The target was a bacterial acyltransferase associated with the PEP-CTERM/exosortase system.

Target sequence: MLSVSNTMISKSIENNVKLIDAYNYWFDVVPVDTIKLLEEAYRLRYQVYCKENNFETPDAFPDDCETDEFDTRSVHSLLFDRLSRSFVGTVRIILPQRYTPGRSFPIQNICSHPLLADRKLGCTQAAAEISRFAISKEYRRKAEDYRITGASSSYLHERLPVSKELIMPCITLGLIKAIMQMSVEHGITELFAVMEPALLRLLSRFSIYFRPIGPLVDYHGMRQPCYSNIETLMDRVRKERIDVWEVITDEGRLLKRQERAVHFCT

Starting nanobody, numbered sequentially along the chain: EVKLVESGGGLVQPGGSLRLSCAASGSTSDIYFMGWYRQTPGKQRDLVADISRYGNKNYGDSVKGRFTISRDNTKNTVYLQMNSLKPEDTAVYYCYGSTLETDKYWGQGTQVTVSS

Folding the sequences together gives this model.
């Protein structure tokens, strides 16, 4: 029986490929800074939330763009698959309201915690809520198929074995990198989210930990209100999973920009 | 229509350094990736390095740690700082630009020769 031996050979080849090198070969974070890119993010959200997961009805969005009231004060990123030249995922962060200090974030309507108190006036300028963390099953499948059948003239493609087992991890980490990139650019140090427990478990395998700050809520399925301080999160990832840290911090370069941009309220 | 013009190639001794430049002109607003490939006779072009509009970098294994790519978006120019050069780095170096779609643009190439 040769399947065990072939599997060991395949895993040995995959184990010789550094995660950062595979990620950089396959993916790029694209900040959404044009109307055309914003429409791409909205169409990807429509694909995920309306067509694949039935979280929203398709009839609510006749132009095939899933949007909501928070988009006007959010920043967005897309994850680009360099090989298939398509977008496979998107994520946004909702920024704090600067001029109306009332409720800035959807999480405040479903969770009570001292970290979410309106009185964190100076500190709420450094907080954001992650939402619309979306990976299309259909587009991911296309990206995987392209790696099997696509031609490449790149020398790196010949040296880097195709590894399906790395594609989903890299997509997830690419979206986390997007969150870090947007956070540094906007002076964000505190992240809130209302995550599916399955996503929390996936992130924990990468040593990316968000702390629960309330009970599970029924919010389009069971969801966990959670929080992380970016510095603490990154220190732990660096200690426990240096390979993941290299991807999500761009080998530390993002943290250097964050240190210069951040002003803490005390 | 995009035009890419390389400069900075030449002859250098092993262990030496060179800095390549590539300026893009024309309809450059859609160029997302810029970078460098190299080619030795009888071989395919190999990625040396590229950089996105937002500074995300990708390096070939044989040059990582020795080469540094950078980009000035106001000048539409990409730079390759090549340190600790080896005879194996001898090649024609092509400037490269790409959109997020399928469009790709190539410069004419500049020779880099590493020889004692």
């Amino acid at each position: 029986m040769l399947s065990v031996s072939n599997t060991m050979i395949s895993k040995s080849i995959e184990n010789n490929v550094k995660l950062i090198d595979a990620y950089n070969y396959w993916f790029d974070v694209v900040p959404v800074d044009t109307i055309k890119l914003l429409e791409e993010a909205y169409r990807l959200r429509y694909q995920v939330y309306c067509k694949e997961n039935n979280f929203e009805t398709p009839d609510a969005f006749p132009d095939d763009c899933e949007t909501d009231e928070f988009d006007t004060r959010s920043v967005h990123s897309l994850l680009f698959d360099r090989l298939s030249r398509s977008f496979v995922g998107t994520v946004r962060i909702i920024l704090p309201q600067r001029y109306t200090p009332g409720r800035s974030f959807p999480i405040q309507n479903i969770c009570s915690h001292p970290l979410l108190a309106d009185r964190k006036l100076g500190c709420t300028q450094a907080a954001a809520e992650i939402s619309r963390f979306a990976i299309s099953k259909e587009y991911r499948r296309k990206a995987e198929d392209y790696r099997i059948t696509g031609a490449s003239s790149s020398y790196l493609h010949e040296r880097l074995p195709v590894s399906k087992e790395l594609i989903m991890p890299c997509i997830t980490l690419g979206l986390i990198k997007a969150i870090m990139q947007m956070s540094v650019e906007h002076g964000i140090t505190e992240l809130f989210a209302v995550m599916e427990p399955a996503l929390l478990r996936l992130l924990s395998r990468f040593s990316i930990y968000f702390r629960p700050i309330g009970p599970l809520v029924d919010y389009h399925g069971m969801r966990q209100p959670c929080y992380s301080n970016i510095e603490t999160l990154m220190d732990r990832v660096r200690k426990e999973r240096i390979d993941v840290w290299e991807v999500i911090t761009d080998e530390g370069r993002l943290l250097k920009r964050q240190e210069r941009a951040v002003h803490f309220c005390t | 229509e995009v035009k890419l013009v390389e400069s900075g190639g030449g002859l250098v001794q092993p262990g030496g350094s060179l800095r390549l430049s590539c300026a893009a002109s024309g309809s450059t607003s859609d160029i997302y990736f810029m970078g460098w490939y190299r080619q030795t006779p009888g071989k395919q072009r190999d990625l040396v390095a590229d950089i996105s509009r937002y500074g995300n970098k990708n390096y070939g294994d044989s040059v990582k740690g020795r080469f540094t790519i950078s980009r000035d978006n106001t000048k539409n120019t990409v730079y390759l700082q090549m340190n600790s050069l080896k005879p194996e780095d001898t090649a024609v170096y092509y400037c490269y630009g790409s959109t997020l779609e399928t469009d790709k643009y190539w410069g004419q190439g500049t020779q880099v020769t590493v020889s004692s």

The target site centred on strand residues Phe27 to Pro31, Phe80 and Arg85, with loop residue Arg82. Helices contributed Asp21, Asn24, Tyr25, Lys36 and Arg253. All structures and outcomes here were computed, and none was measured in an experiment. Each step mutated the template, meaning the best binder up to that point.

## Step 1: Tyr32Phe

Tyr32Phe in CDR1: predicted to be a far worse binder. The tyrosine had hydrogen-bonded to target Asp28 and the Val29 backbone while resting against target Val30. With phenylalanine, the binder could not be placed reliably. Only a hydroxyl was removed, which suggested that its hydrogen bonding helped anchor the loop.

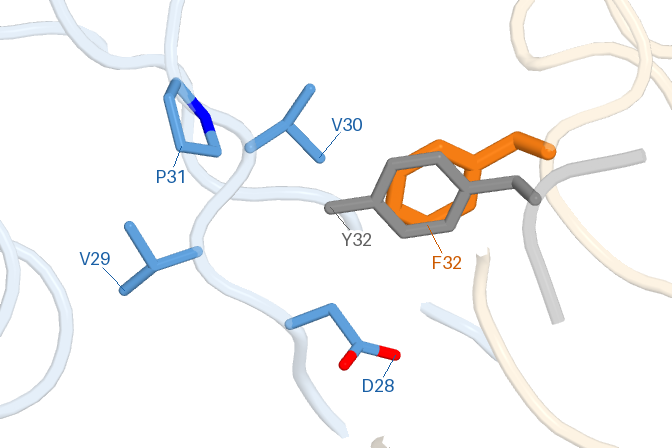
Tyr32Phe near target Asp28, Val29 and Val30, with the old side chain gray, the new one orange and target residues blue. The close-ups each come from a single predicted structure, whose polar contacts are dashed; the description keeps to bonds found in a majority of the models.

## Step 2: Ser98Ala

With Ser98Ala in CDR3, predicted binding came out about equal to the template's. A hydrogen bond to target Arg85 gave way to a glancing contact, while framework Lys64 gained packing against target Asp21. The serine hydroxyl seemed dispensable, but the template was kept.

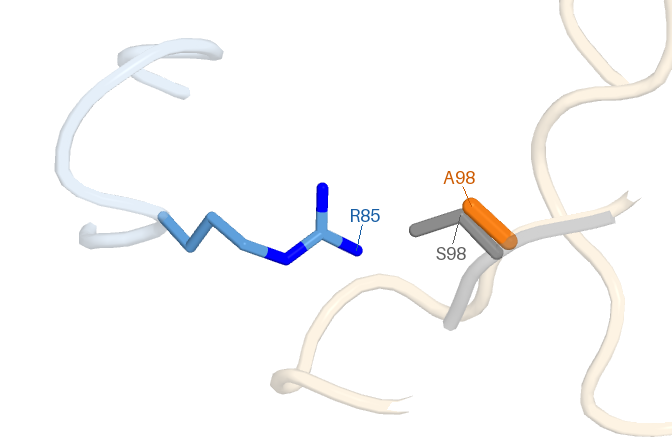
Ser98Ala beside target Arg85.

## Step 3: Asn56Thr

Modelled binding after Asn56Thr in CDR2 remained comparable. Asparagine had packed against and hydrogen-bonded to target Asp28, whereas the shorter, branched threonine only grazed the surface. That bond apparently mattered little in this pose, and Asn56 stayed.

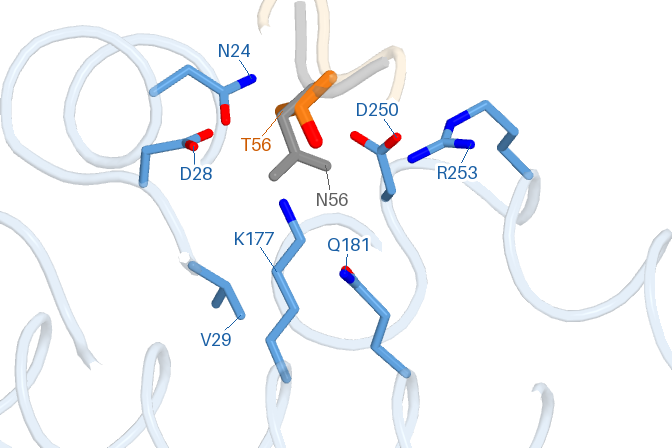
Asn56Thr among target Asn24, Asp28, Lys177 and Asp250.

## Step 4: Phe33Asn

When the binder carried Phe33Asn in CDR1, its predicted affinity rose, and this became the template. Phenylalanine had lain against target Asp28, Phe80 and Arg82, while asparagine scarcely reached that arginine.

The pose shifted. Binder Tyr32 moved from target Val30 to Phe80 and lost its bond to the target Val29 backbone. Binder Tyr54 exchanged a hydrogen bond to target Asp33 for packing against target Val30, and binder Asn56 bonded to the target Asn24 backbone. The gain probably came from this resettling, since the asparagine itself touched so little.

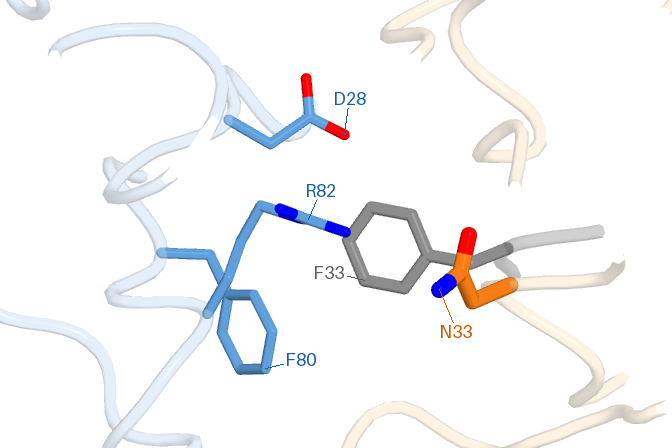
Phe33Asn facing target Asp28, Phe80 and Arg82.

## Step 5: Asn33Phe/Asn58Val/Ser98Gly/Glu101Asp

With Asn33Phe/Asn58Val/Ser98Gly/Glu101Asp in place, the target was predicted to be held more weakly. Binder Phe33 returned to target Phe80 and Arg82, and the neighbouring contact changes of step 4 were reversed. In CDR2, Val58 packed against target Asn24 and Tyr25 but lacked the asparagine's hydrogen bond to the target Asn24 backbone. In CDR3, Gly98 made no lasting contact, and Asp101 kept the salt bridge to target Lys36.

The shifted pose or the lost hydrogen bond may have been responsible, though the mutations could not be separated. None was kept.

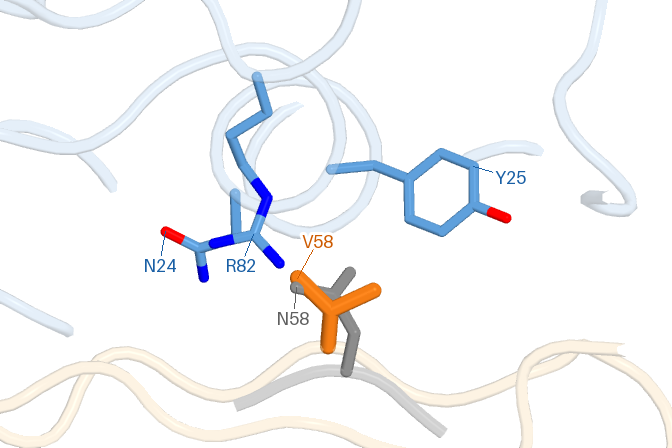
Asn58Val near target Asn24, Tyr25 and Arg82.

## Step 6: Leu100Trp

Under Leu100Trp in CDR3, computed affinity went down sharply. Leucine had rested against target Phe80, and the tryptophan variant yielded no dependable complex. This hydrophobic patch probably could not accommodate the much larger indole ring, so Leu100 remained.

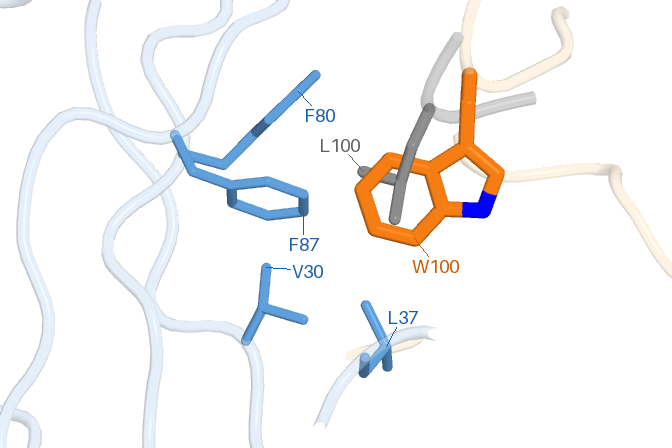
Leu100Trp with target Val30, Leu37, Phe80 and Phe87.

## Step 7: Tyr32Asp

Tyr32Asp: a much weaker binder in the prediction, and not retained. The template's tyrosine hydrogen-bonded to target Asp28 and packed against both it and target Phe80. The variant had no trustworthy binding mode. Aspartate removed the ring and the hydrogen-bond donor, and its negative charge was probably repelled by target Asp28.

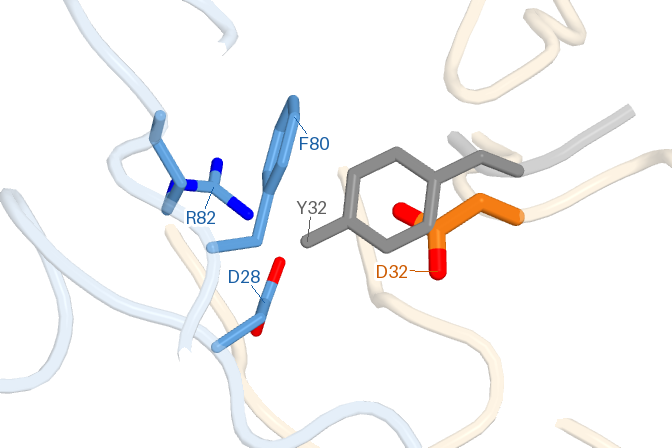
Tyr32Asp beside target Asp28, Phe80 and Arg82.

## Step 8: Lys57Arg

With Lys57Arg in CDR2, modelled binding came out far stronger, and the mutation entered the template. Lysine had only brushed target Asn24. Arginine packed against target Arg253, and neighbouring binder Asn56 gained a further hydrogen bond to target Asn24.

The mutation brought positive charges close together. Flat guanidinium groups can nevertheless stack, and that packing, along with the new hydrogen bond, may have outweighed the repulsion.

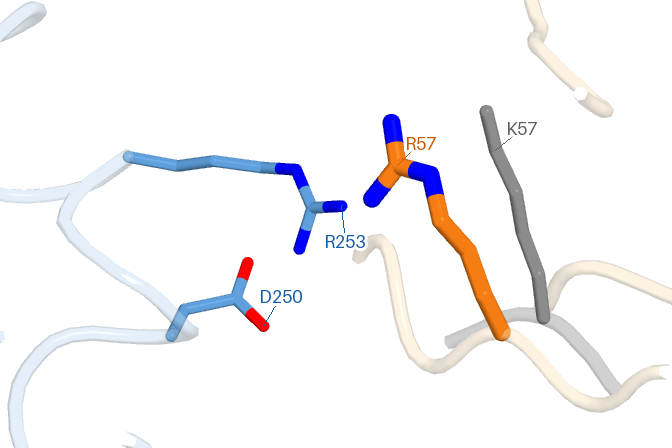
Lys57Arg near target Asp250 and Arg253.

## Step 9: Tyr32Gln

Predicted binding after Tyr32Gln deteriorated greatly, leaving the template unchanged. Tyrosine had engaged target Asp28 and Phe80, but with glutamine no convincing complex emerged. Glutamine can donate hydrogen bonds, so polarity alone seemed insufficient. Together with step 1, this suggested that the position needed both a ring and a polar group.

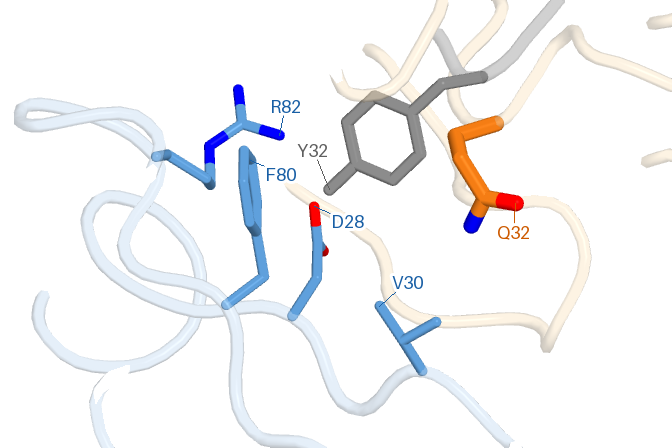
Tyr32Gln among target Asp28, Val30 and Phe80.

## Step 10: Tyr32Arg/Tyr54Asn/Arg57Ala/Thr99Ala

When the binder carried Tyr32Arg/Tyr54Asn/Arg57Ala/Thr99Ala, its expected affinity fell steeply, and the set was dropped. Its placement on the target was uncertain. The mutations removed the binder's ring at target Asp28 and Phe80, its CDR2 ring over target Val30 and Pro31, and its arginine against target Arg253. Binder Thr99 had bonded to target Arg85 through its backbone, which alanine could in principle preserve. Earlier steps made position 32 a suspect, without isolating it here.

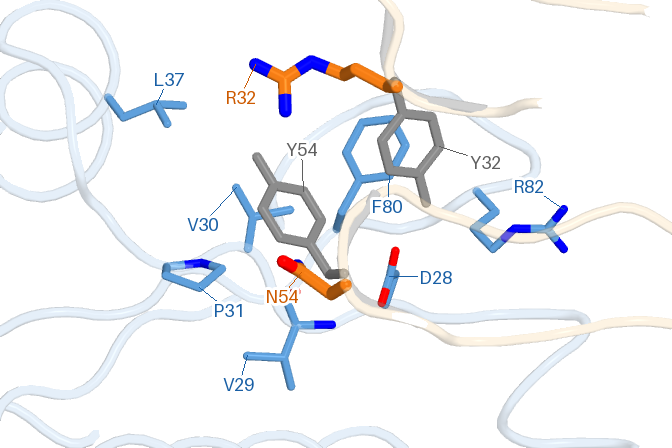
Tyr32Arg/Tyr54Asn laid onto the earlier design's pose, near target Asp28, Val30, Pro31 and Phe80.

## Step 11: Gly55Asn/Asn56Thr/Arg57Glu/Lys104Tyr

Once Gly55Asn/Asn56Thr/Arg57Glu/Lys104Tyr was introduced, the target was held far more weakly in the model, and the template stood. Binder Asn55 found no stable partner. Binder Thr56 bonded to target Asp28 but lost the asparagine's hydrogen bonds to target Asn24 and the Phe27 backbone. Binder Glu57 hardly met target Arg253 despite their opposite charges. Binder Asn58 shifted its packing from target Asn24 to Tyr25, and CDR3 Tyr104 gained a hydrogen bond to target Arg85.

Disruption of CDR2 was the likely cause. Threonine had been tolerated in step 3, but that was before Asn56 had formed its wider network.

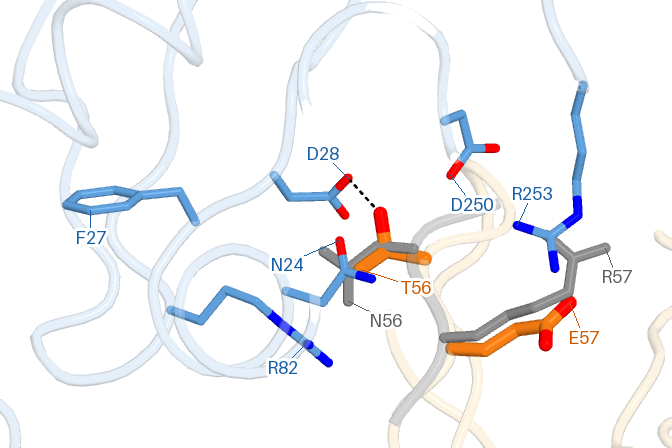
Asn56Thr/Arg57Glu with target Asn24, Phe27, Asp28 and Arg253.

## Step 12: Tyr32His/Asn33Phe/Tyr54Ser/Thr102Asp

Under Tyr32His/Asn33Phe/Tyr54Ser/Thr102Asp, predicted affinity went up, and all four mutations were carried forward. Binder His32 preserved the hydrogen bond to target Asp28, consistent with a need for a polar ring. Binder Phe33 again lay against target Phe80 and Arg82, and the small Ser54 in CDR2 bonded to the target Val29 backbone. In CDR3, Asp102 formed a salt bridge with target Arg85, which threonine had only skimmed.

Elsewhere, binder Asn56 bonded to target Arg82, binder Arg57 paired with target Asp250, and binder Leu100 reached target Val30. No single mutation could be credited, but Phe33, whose removal had helped in step 4, was compatible with a gain in this setting.

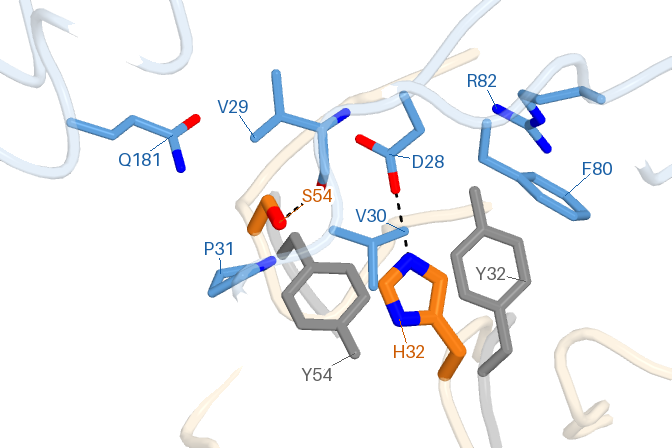
Tyr32His/Tyr54Ser near target Asp28, Val29, Val30 and Phe80.

## Step 13: Asp50Arg/Ser52Asp/Asn56Ala/Asn58Asp

Asp50Arg/Ser52Asp/Asn56Ala/Asn58Asp, all in CDR2: computed to be a far poorer binder, and discarded. No reliable pose was found, so any explanation rested on the template's contacts. Binder Asp50 had formed a salt bridge with target Arg82, and binder Ser52 had hydrogen-bonded to target Asp28. Both replacements would set like charges together. Alanine removed the amide of binder Asn56, while binder Asp58 lacked a side-chain donor for the target Asn24 and Tyr25 backbone. Any of these could have contributed.

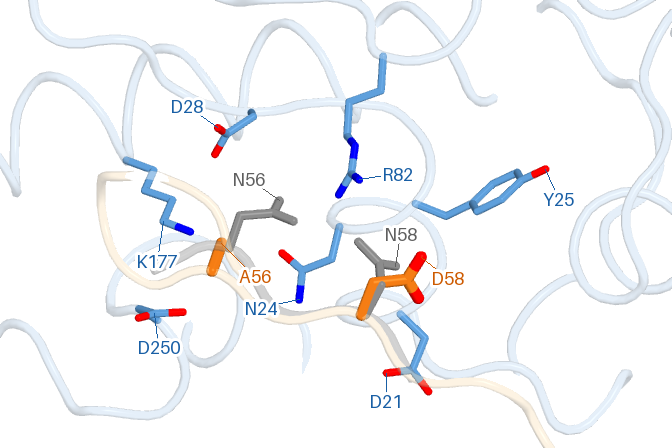
Asn56Ala/Asn58Asp laid onto the earlier design's pose, near target Asn24, Tyr25, Asp28 and Arg82.

## Step 14: Leu100Pro

With Leu100Pro, predicted binding came out much weaker than the template's, and leucine was retained. Proline still touched target Val30 and Phe80, added target Phe87, and kept the backbone bond to target Arg85. However, the binder moved. It gained packing along target Val29 to Pro31, but its Phe33 lost packing against target Arg82, and its Asp50 and Arg57 lost their salt bridges. The constrained proline backbone may have repositioned the binder at the expense of these other contacts.

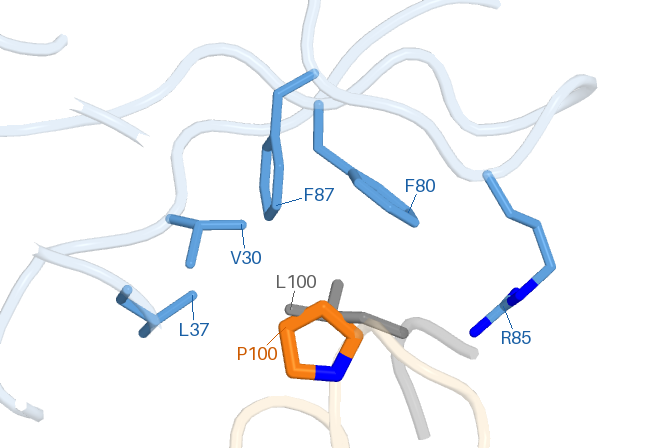
Leu100Pro among target Val30, Phe80, Arg85 and Phe87.

## Step 15: Glu101Asp

Computed binding after Glu101Asp in CDR3 remained comparable, so the template did not change. The shorter acid kept the salt bridge to target Lys36, and binder His32 gained contact with target Val30. Either side-chain length appeared sufficient to reach the lysine.

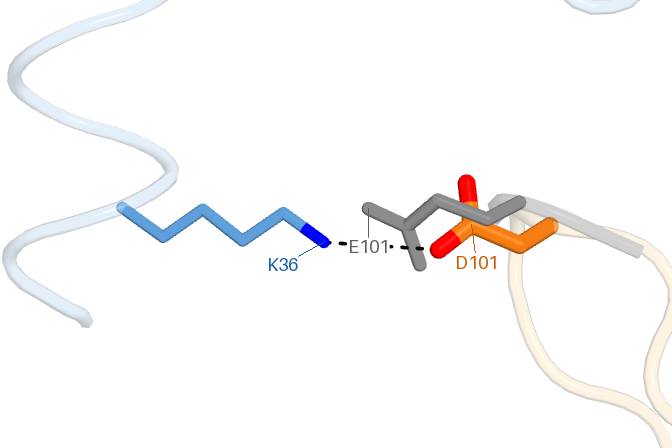
Glu101Asp beside target Lys36.

## Final design and target preferences

The best design came from step 12. It differed from the start by Tyr32His/Tyr54Ser/Lys57Arg/Thr102Asp and was predicted to bind far better, with a confidently modelled interface.

Final sequence: EVKLVESGGGLVQPGGSLRLSCAASGSTSDIHFMGWYRQTPGKQRDLVADISRSGNRNYGDSVKGRFTISRDNTKNTVYLQMNSLKPEDTAVYYCYGSTLEDDKYWGQGTQVTVSS

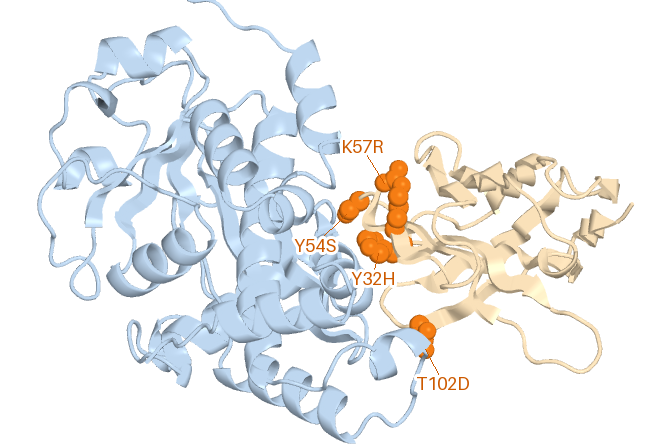
The whole final complex, with the target pale blue, the binder pale orange and side chains that differ from the start as orange spheres.

The predictions favored a hydrogen-bonding ring, tyrosine or histidine, at binder position 32 facing target Asp28. They also favored arginine at 57 beside target Arg253 and Asp250, and leucine at 100 against target Val30 and Phe80.

With less direct evidence, they favored asparagines at 56 and 58 along the target backbone near Asn24, serines at 52 and 54, and acids at 50, 101 and 102 opposite target Arg82, Lys36 and Arg85, respectively. Position 101 accepted either acid, 98 tolerated alanine, and the choice at 33 appeared to depend on its neighbours.

The changes to avoid were removal of the ring or polar group at 32, tryptophan or proline at 100, and combined CDR2 mutations that reversed charges and stripped out hydrogen-bonding amides.